The target is a nucleotidyltransferase domain-containing protein from an unclassified Nitrospira, possibly a single domain of the full protein.

Target sequence: MKNSPWPTEETMMLDHGLSEHQLQVIKETLERFAPAVESVSVFGSRATGAYKSYSDIDLVLYGDLDEETIDRLWTCFQESNLPYKVDIAAYNLVKHPPLKEHIDRFAKPLFLK

Starting antibody Fv, with heavy (HC) and light (LC) chains each numbered sequentially: VH: EVKLVESEGGLVQPGSSMKFSCTASGFTFSDYWMAWVRQVPGKGLEWVANINGDGSSTDYLDSLKSRFIISRDNAKNILYLQMSSLKSEDTATYYCARLGDLVPFDYWGQGTTLTVSS VL: DIVMTQSQKFMSTSVGDRVSVTCKASQNIRNFLAWYQQKPGQSPKALIYSASRRASGVPDRFTGSGSGTDFTLTINNVQSEDLAYFCQQSYSLPYTFGGGTKLEIK

Co-folded model of the target and the binder:
Amino acid sequence: MKNSPWPTEETMMLDHGLSEHQLQVIKETLERFAPAVESVSVFGSRATGAYKSYSDIDLVLYGDLDEETIDRLWTCFQESNLPYKVDIAAYNLVKHPPLKEHIDRFAKPLFLK
Amino acid sequence: EVKLVESEGGLVQPGSSMKFSCTASGFTFSDYWMAWVRQVPGKGLEWVANINGDGSSTDYLDSLKSRFIISRDNAKNILYLQMSSLKSEDTATYYCARLGDLVPFDYWGQGTTLTVSS
Amino acid sequence: DIVMTQSQKFMSTSVGDRVSVTCKASQNIRNFLAWYQQKPGQSPKALIYSASRRASGVPDRFTGSGSGTDFTLTINNVQSEDLAYFCQQSYSLPYTFGGGTKLEIK
Repeated sequence: MKNSPWPTEETMMLDHGLSEHQLQVIKETLERFAPAVESVSVFGSRATGAYKSYSDIDLVLYGDLDEETIDRLWTCFQESNLPYKVDIAAYNLVKHPPLKEHIDRFAKPLFLK
Repeated sequence: EVKLVESEGGLVQPGSSMKFSCTASGFTFSDYWMAWVRQVPGKGLEWVANINGDGSSTDYLDSLKSRFIISRDNAKNILYLQMSSLKSEDTATYYCARLGDLVPFDYWGQGTTLTVSS
Repeated sequence: DIVMTQSQKFMSTSVGDRVSVTCKASQNIRNFLAWYQQKPGQSPKALIYSASRRASGVPDRFTGSGSGTDFTLTINNVQSEDLAYFCQQSYSLPYTFGGGTKLEIK
């Protein structure tokens, strides 16, 4: 029976290497674009656990997003105090099949609801 | 170390068929999309086709999809390109390439030359 | 199809120079841009991906910049073996390449 209010051991811990402060910066930045940004996942090395201390943050955003919104978000992240480069993909705009497959297989929600 | 080795090229007449193979080593072949890219003499590089890790998904340059078939044998670590109804404009050096999610075409074979001449 | 244009077909330069190779996309491709080096008789080698990230083992004298439609590969301290450079978009199928820029080293 899986009706526990607590996540399982595997869903409790996502080792993306980001601090609570850094997660809050990301969350606050994305919230300025609600409701267009419905959710966010991390992909790449921070999703697989293969990151290094200096690794970029690769985010995939879900929602009805357009290129202008992604450009504005990119600027917001570049102006933030995050110590890593943030690269953003809008899932509805991904047209490179290997990247879409990677996201489908390995992306993990950054925030639990 | 990643290594991709294409089969021997050839000289064929228009209308002929030809099949290239590419033997992969140094990585888990079935984990990667693979591709064929050709380089037309005196001009440029042209993407031909790609295929995902288990072979369930393929993409082709639209002008080639009726005549070219990409396939793979994951038990032997071999990528294939079957080409039929060859035309003189198919004359090129054909490269086997590994296609990454962020780094497209991150490793290339040494290339194999097809000449289609009447 | 997305057309990738490298307006500079040939560039004269000398060993030790700093050169910039340009690439223009016919539409916004964000940062889905790669740069390749090709030596005569050899296959291409990946240098830059995502417009500005260096591929593994690529020396830091190669830097990429730009986004959207206008991209630049900067080569510092040009070496005698630096010969030809191609850009390529991976924004959407069909993947397309620029026509290439050849360095003519004195």

All structures and effects described here come from computational predictions, assessed at the binding interface, and none has been measured.

The first step pairs LC Y91L with LC S92D in CDR-L3, and predicted binding is reduced. LC Tyr91 hydrogen-bonds to target Glu67, and both original residues rest against target Lys95. Leucine cannot make that hydrogen bond, and the two replacements only graze Lys95, with no salt bridge from the new aspartate. LC Asn28 gains a hydrogen bond to target Asp71, but HC Asp101 and LC Leu93 lose contacts along the target's His96 to Leu99 stretch. The cost cannot be assigned to either mutation alone, and the starting sequence remains the working design.

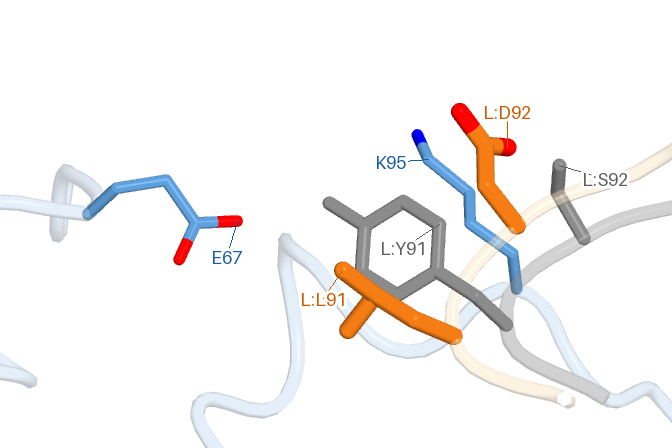
LC Y91L and S92D near target Glu67 and Lys95, with old side chains in gray, new ones in orange and target residues in blue. The close-ups each come from a single predicted structure, whose polar contacts are dashed; some don't hold up in repeat predictions, and the text doesn't count them.

LC N28G, in CDR-L1, leaves predicted binding essentially unchanged. The asparagine only brushes target Glu67 and Asp71, and glycine makes no lasting contact. This side chain appears to contribute little at this stage, and the mutation is not kept.

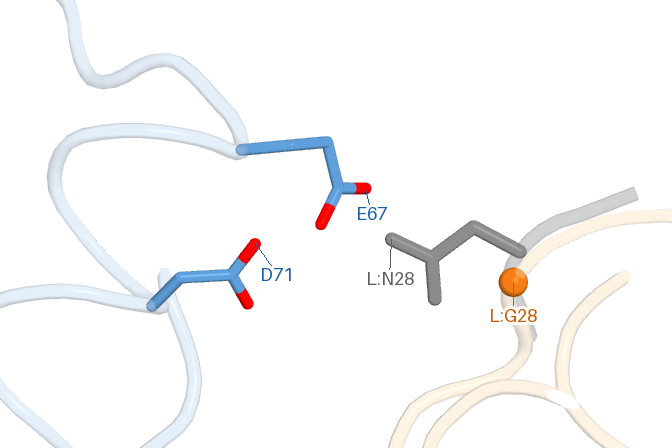
LC N28G beside target Glu67 and Asp71.

HC D101Y, in CDR-H3, is predicted to strengthen binding greatly. The aspartate lies against target Leu99 and His102, with a hydrogen bond to His102 and a backbone hydrogen bond to His96. Tyrosine gives up those bonds, keeps the packing and extends it to target Gly44 and Pro98. This pocket, between a loop and a helix, is largely nonpolar, so a broad ring probably suits it better than a small charged group that is costly to strip of water. HC Tyr101 enters the working design.

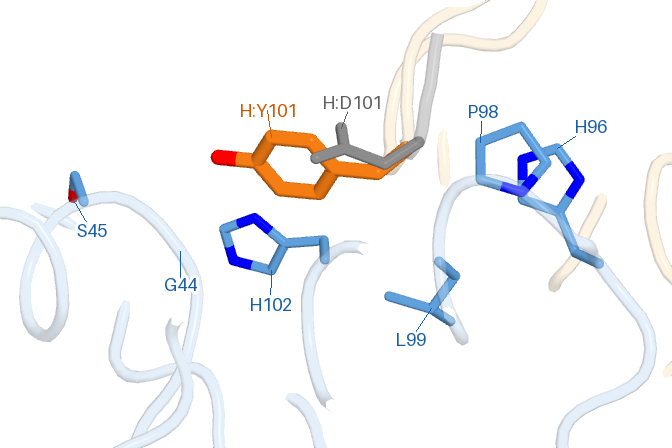
HC D101Y among target Gly44, His96, Pro98, Leu99 and His102.

Next come LC N31Y in CDR-L1 and LC L93P in CDR-L3, which together score above the working design. LC Asn31 offers a hydrogen bond to target Asp87, whereas tyrosine lies against Trp74, Asp87 and Ile88 and hydrogen-bonds to the backbone of Ile88, in a strand. LC Pro93 only skims target Lys95 and Pro97, where leucine sat firmly on Pro97. Elsewhere, LC Asn28 bonds to target Asp71, and LC Ser52 and the backbone of LC Ser50 bond to target Lys85, while LC Arg30 loses its packing on Glu67. The contacts point toward the tyrosine, though this step cannot separate the two mutations. Both are carried forward.

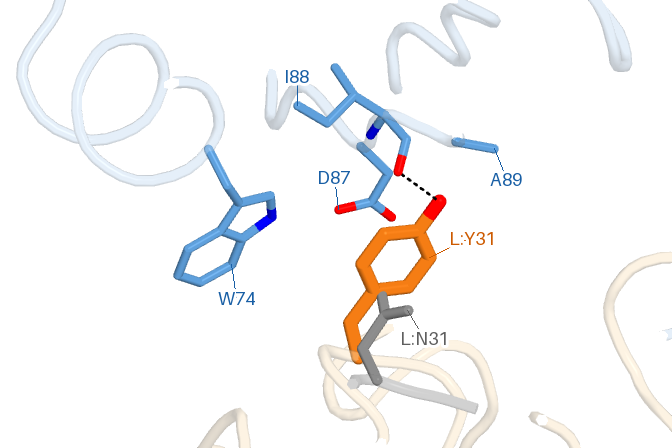
LC N31Y with target Trp74, Asp87, Ile88 and Ala89.

With LC Y91W in CDR-L3, predicted binding is improved. Tyrosine's hydrogen bond to target Glu67 and its packing on Lys95 give way to glancing contacts with Glu67, Leu93 and Lys95. Around it, LC Arg30 settles against target Glu67 in place of Ile70, and LC Pro93 takes over from LC Ser92 against Lys95. The tryptophan's own contacts do not explain the gain, although its bulk may help seat its neighbors. The working design takes on LC Trp91.

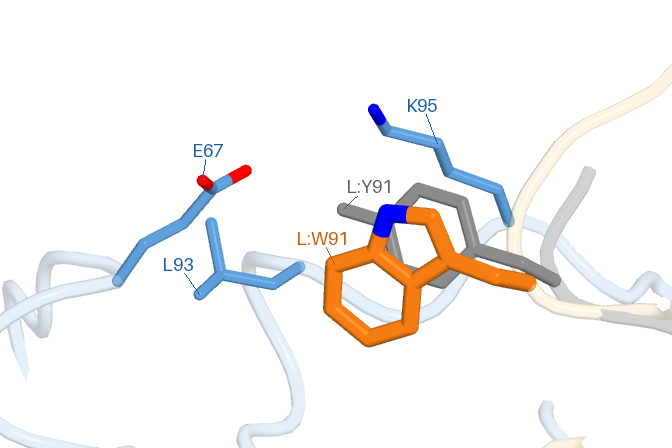
LC Y91W near target Glu67, Leu93 and Lys95.

The reversion LC Y31N is predicted to weaken binding. Asparagine recovers its hydrogen bond to target Asp87 but loses the ring's packing across Trp74, Asp87 and Ile88, along with the bond to the Ile88 backbone. The bond from LC Ser50 to target Lys85 also goes, while LC Phe32 leans more firmly on target Leu99. This isolates LC Tyr31 as useful in its own right, probably because it covers nonpolar surface while also reaching a backbone partner. The tyrosine stays.

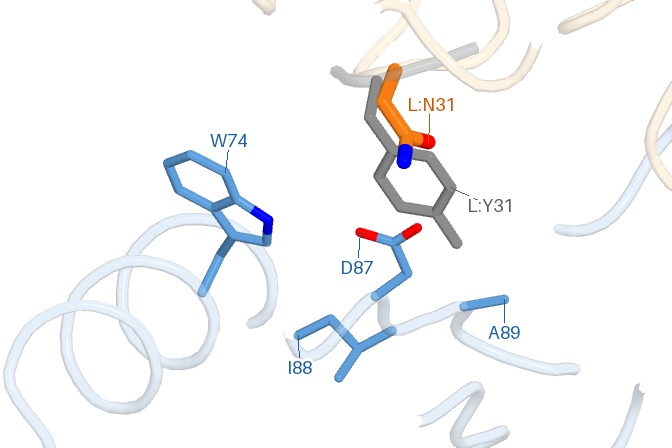
LC Y31N with target Trp74, Asp87, Ile88 and Ala89.

LC Y95P, in CDR-L3, scores far below the working design. The tyrosine both packs against and hydrogen-bonds to target His96, and proline holds no contact with the target. The binder shifts: HC Leu102 meets target Phe43 and Asp87 and LC Phe32 meets target Leu93, while CDR-L1 loses its links to Asp71 and its packing on Asp87. The grip on His96 seems to help set the whole orientation, though proline may also distort the loop. The mutation is dropped.

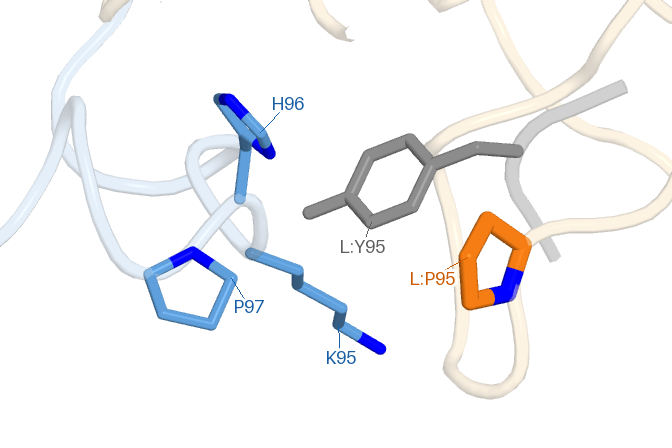
LC Y95P near target Lys95, His96 and Pro97.

When LC Y31N and LC W91Y are made together, predicted binding is reduced. Both restore their starting contacts, LC Asn31 with target Asp87 and LC Tyr91 with Glu67 and Lys95. The packing on target Trp74 and Ile88 disappears, as do the salt bridge from LC Arg30 to Asp71 and the bond from LC Ser50 to Lys85. The result agrees with the single mutations at these positions, each of which favors the larger residue, and the working design is left as it is.

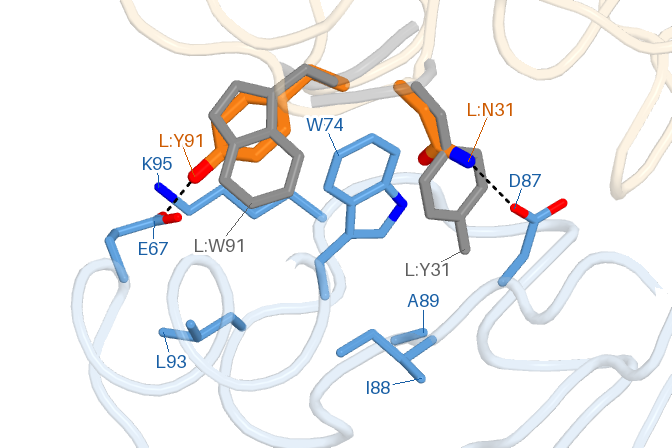
LC Y31N and W91Y with target Glu67, Trp74, Asp87, Ile88 and Lys95.

HC L102I, in CDR-H3, is predicted to weaken binding. Leucine lightly touches target Phe43, Asp58 and Leu99, and isoleucine keeps only the slight contacts with Phe43 and Asp58. So small a difference hardly explains the loss. Branching next to the backbone might disturb the loop that carries HC Tyr101, but that is conjecture. Leucine is retained.

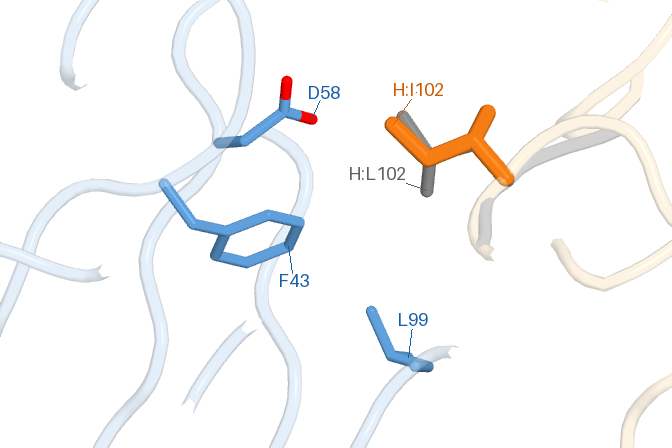
HC L102I near target Phe43, Asp58 and Leu99.

HC N52D, in CDR-H2, makes no appreciable difference to predicted binding. The asparagine is in marginal contact with target Glu101, and aspartate puts a negative charge near that glutamate. The expected repulsion carries no evident cost, perhaps because the site is peripheral and open to water. The mutation is not adopted.

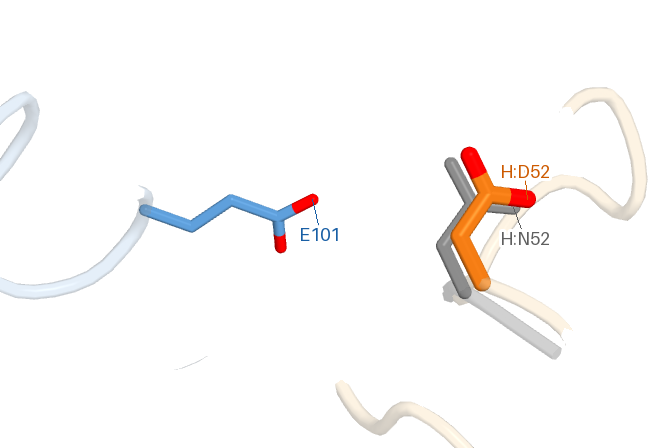
HC N52D beside target Glu101.

Combining HC L102Y in CDR-H3 with LC S52L in CDR-L2 is predicted to weaken binding sharply. The tyrosine replaces leucine's light contacts with packing on target Phe43 and Asp87 and a hydrogen bond to Asp58. LC Leu52 cannot keep serine's bond to target Lys85 and merely grazes Asp71. The binder changes position, with HC Tyr101 leaving target Gly44 and bonding to His102, LC Tyr31 meeting Glu67 and Ile70, and LC Arg30 losing its salt bridge to Glu67. The new contacts apparently fail to make up for the disrupted ones. Either mutation could be responsible, and neither is kept.

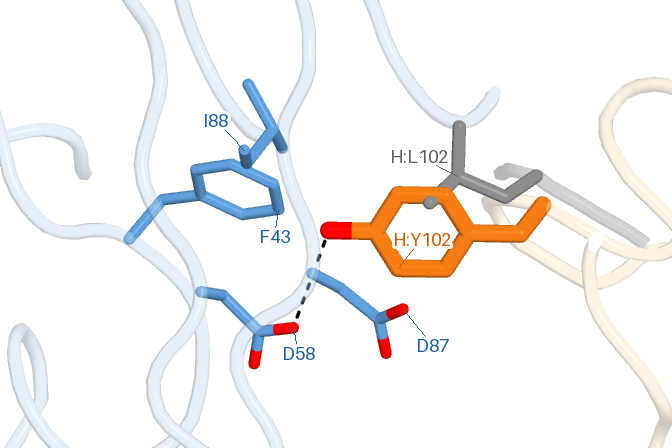
HC L102Y with target Phe43, Asp58, Asp87 and Ile88, the old binder overlaid on the new pose.

LC S50T and LC R53H, both in CDR-L2, together score far below the working design. Threonine preserves the backbone hydrogen bond to target Lys85. LC Arg53, despite the nearby positive charge of Lys85, forms salt bridges with target Asp56, Asp58 and Asp87, whereas histidine manages only a hydrogen bond to Asp56. Shorter and mostly uncharged, it is a poor match for this acidic cluster. Losing the arginine is the likelier cause, although it is not tested alone. Both original residues stay.

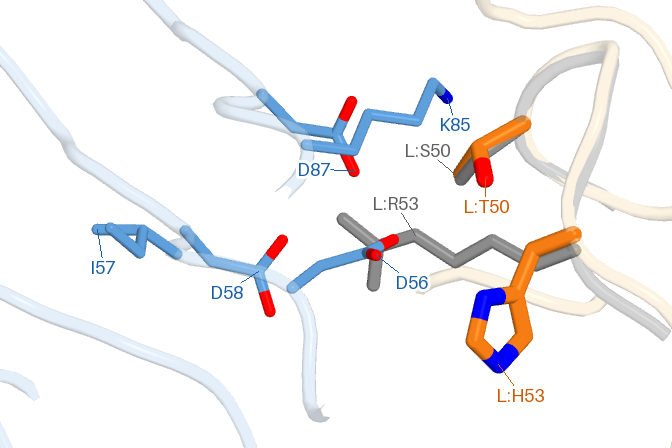
LC R53H and S50T near target Asp56, Asp58, Lys85 and Asp87.

With HC Y101R, predicted binding is reduced. Arginine still lies against target Leu99 and His102 but lacks the ring's contacts with Gly44 and Pro98. The binder shifts, pressing HC Leu102 onto target Phe43, Asp87 and Leu99, while CDR-L1 loses hold of Asp71 and Trp74. Both charged residues seen at HC position 101 fare worse than tyrosine, which suggests that the pocket favors a flat, neutral side chain. Tyrosine is kept.

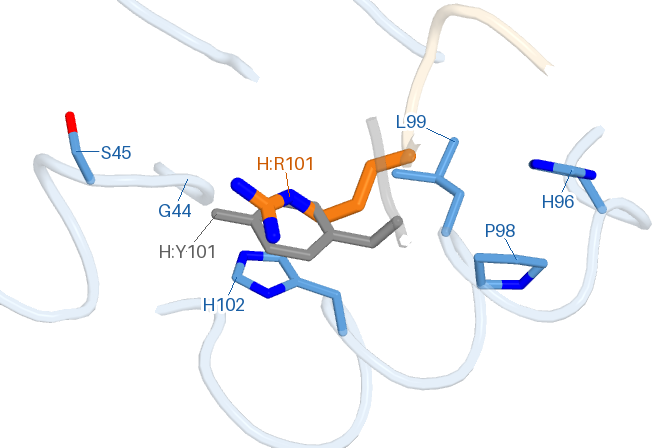
HC Y101R among target Gly44, His96, Pro98, Leu99 and His102.

HC N52S in CDR-H2 with HC L102M in CDR-H3 scores about level with the working design. Serine loses asparagine's faint contact with target Glu101, and methionine reproduces leucine's light touch on Phe43, Asp58 and Leu99. Unless their effects cancel, both mutations seem to be tolerated, and neither is carried forward.

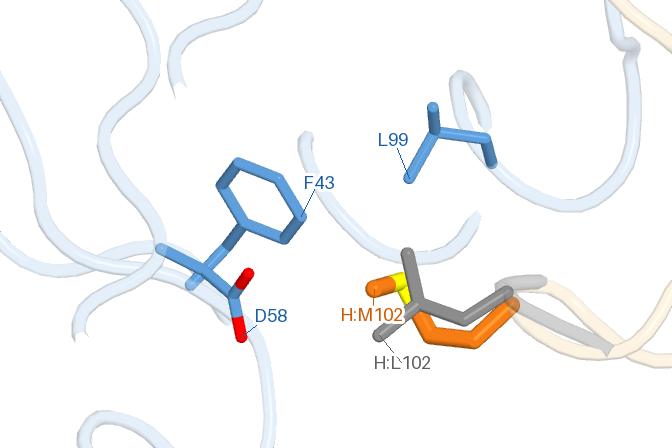
HC L102M near target Phe43, Asp58 and Leu99.

For LC R30Y, in CDR-L1, predicted binding is greatly reduced. The arginine lies along target Glu67 and forms salt bridges with Glu67 and Asp71, on the same face of a helix. Tyrosine packs against Glu67 and target Leu93 but supplies no charge. LC Asn28 switches its hydrogen bond from Asp71 to Glu67, the CDR-L3 contacts with target Lys95 rearrange, and LC Ser50 loses its bond to Lys85. This acidic surface appears to need a positive partner more than a ring, so arginine remains.

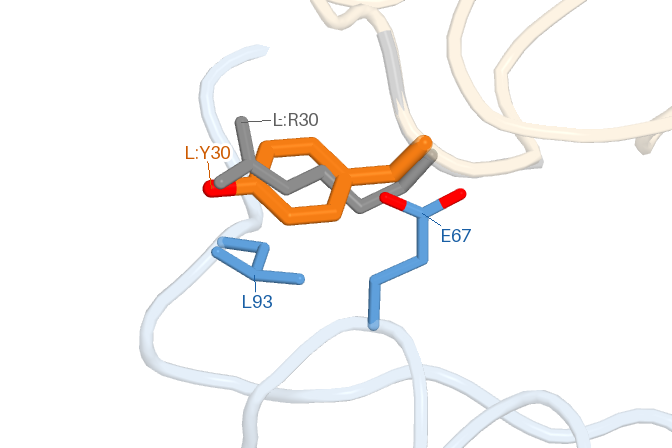
LC R30Y with target Glu67 and Leu93, the old binder overlaid on the new pose.

After HC Y101F, predicted binding is about the same. Phenylalanine covers target Gly44, Pro98, Leu99 and His102 just as tyrosine does. The benefit at this position therefore seems to come from the ring, with the hydroxyl dispensable. The working design keeps tyrosine.

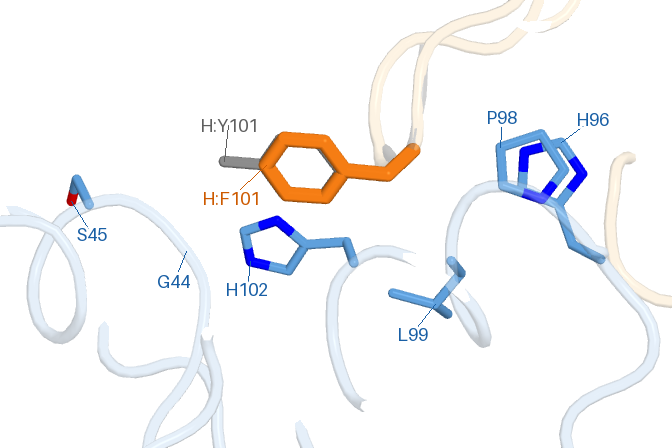
HC Y101F among target Gly44, His96, Pro98, Leu99 and His102.

LC F32S, in CDR-L1, is predicted to weaken binding severely. The phenylalanine has only slight contact with target Leu99, and serine has no stable contact at all, a change that seems too small for the outcome. However, the neighboring LC Tyr31 loses both its packing and its hydrogen bond at target Ile88, and LC Ser50 lets go of Lys85. The ring probably braces the residues that do touch the target, and it stays in place.

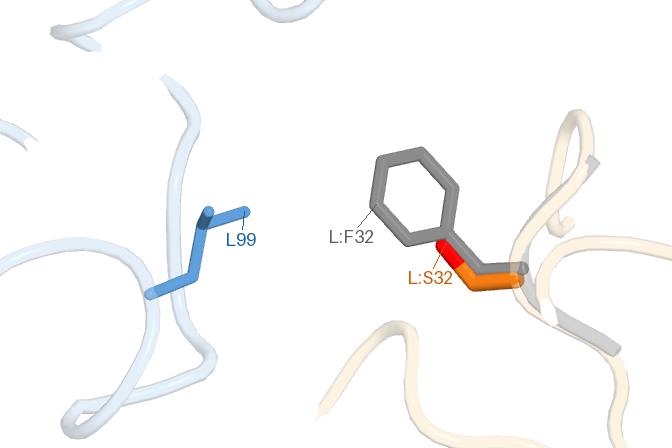
LC F32S near target Leu99.

HC L102F leaves predicted binding much as it is. Phenylalanine packs against target Phe43, Gly44 and Asp58, making fuller contact than leucine, but HC Tyr101 loses its own contact with Gly44. The adjacent rings may be competing for the same surface. Leucine is retained.

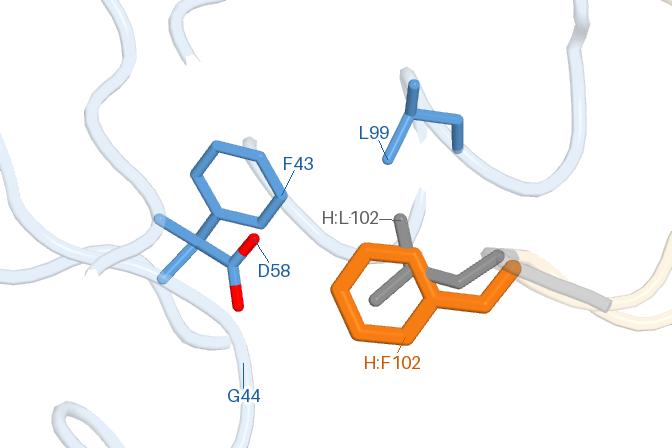
HC L102F with target Phe43, Gly44, Asp58 and Leu99.

The best design overall carries HC D101Y and LC N31Y, Y91W and L93P. It scores far above the starting antibody, and its interface is predicted with confidence.

Final sequence: VH: EVKLVESEGGLVQPGSSMKFSCTASGFTFSDYWMAWVRQVPGKGLEWVANINGDGSSTDYLDSLKSRFIISRDNAKNILYLQMSSLKSEDTATYYCARLGYLVPFDYWGQGTTLTVSS VL: DIVMTQSQKFMSTSVGDRVSVTCKASQNIRYFLAWYQQKPGQSPKALIYSASRRASGVPDRFTGSGSGTDFTLTINNVQSEDLAYFCQQSWSPPYTFGGGTKLEIK

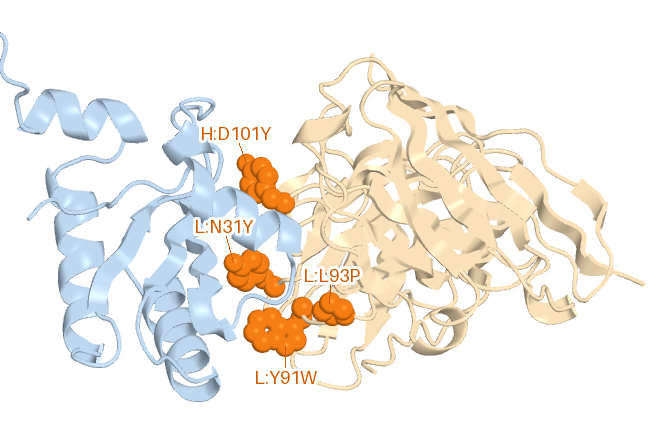
The final complex, with the target in pale blue, the binder in pale orange and the side chains that differ from the start as orange spheres.

Against this target, the predictions favor aromatic rings on the less polar patches and arginines at the acidic ones. HC position 101 does best with tyrosine or phenylalanine in the pocket formed by target Gly44, Pro98, Leu99 and His102. LC Tyr31 suits the surface at target Trp74 and Ile88, apparently supported by LC Phe32, and LC Tyr95 holds target His96. LC Arg30 pairs with target Glu67 and Asp71, and LC Arg53 with Asp56, Asp58 and Asp87. Tryptophan is preferred to tyrosine at LC position 91 for reasons that remain unclear, and the separate worth of LC Pro93 is unknown. HC Trp33, against target Pro97, Pro98 and Glu101, and the backbone bond from HC Gly100 to His96 appear in both the starting and final models but are untested.

There is more freedom at HC position 52, and at HC position 102 for methionine or phenylalanine, though none of these changes brings a predicted gain. The predictions disfavor a charged residue at HC position 101, isoleucine at HC position 102, loss of the rings at LC positions 31, 32 and 95, and loss of the positive charge at LC position 30 and probably 53.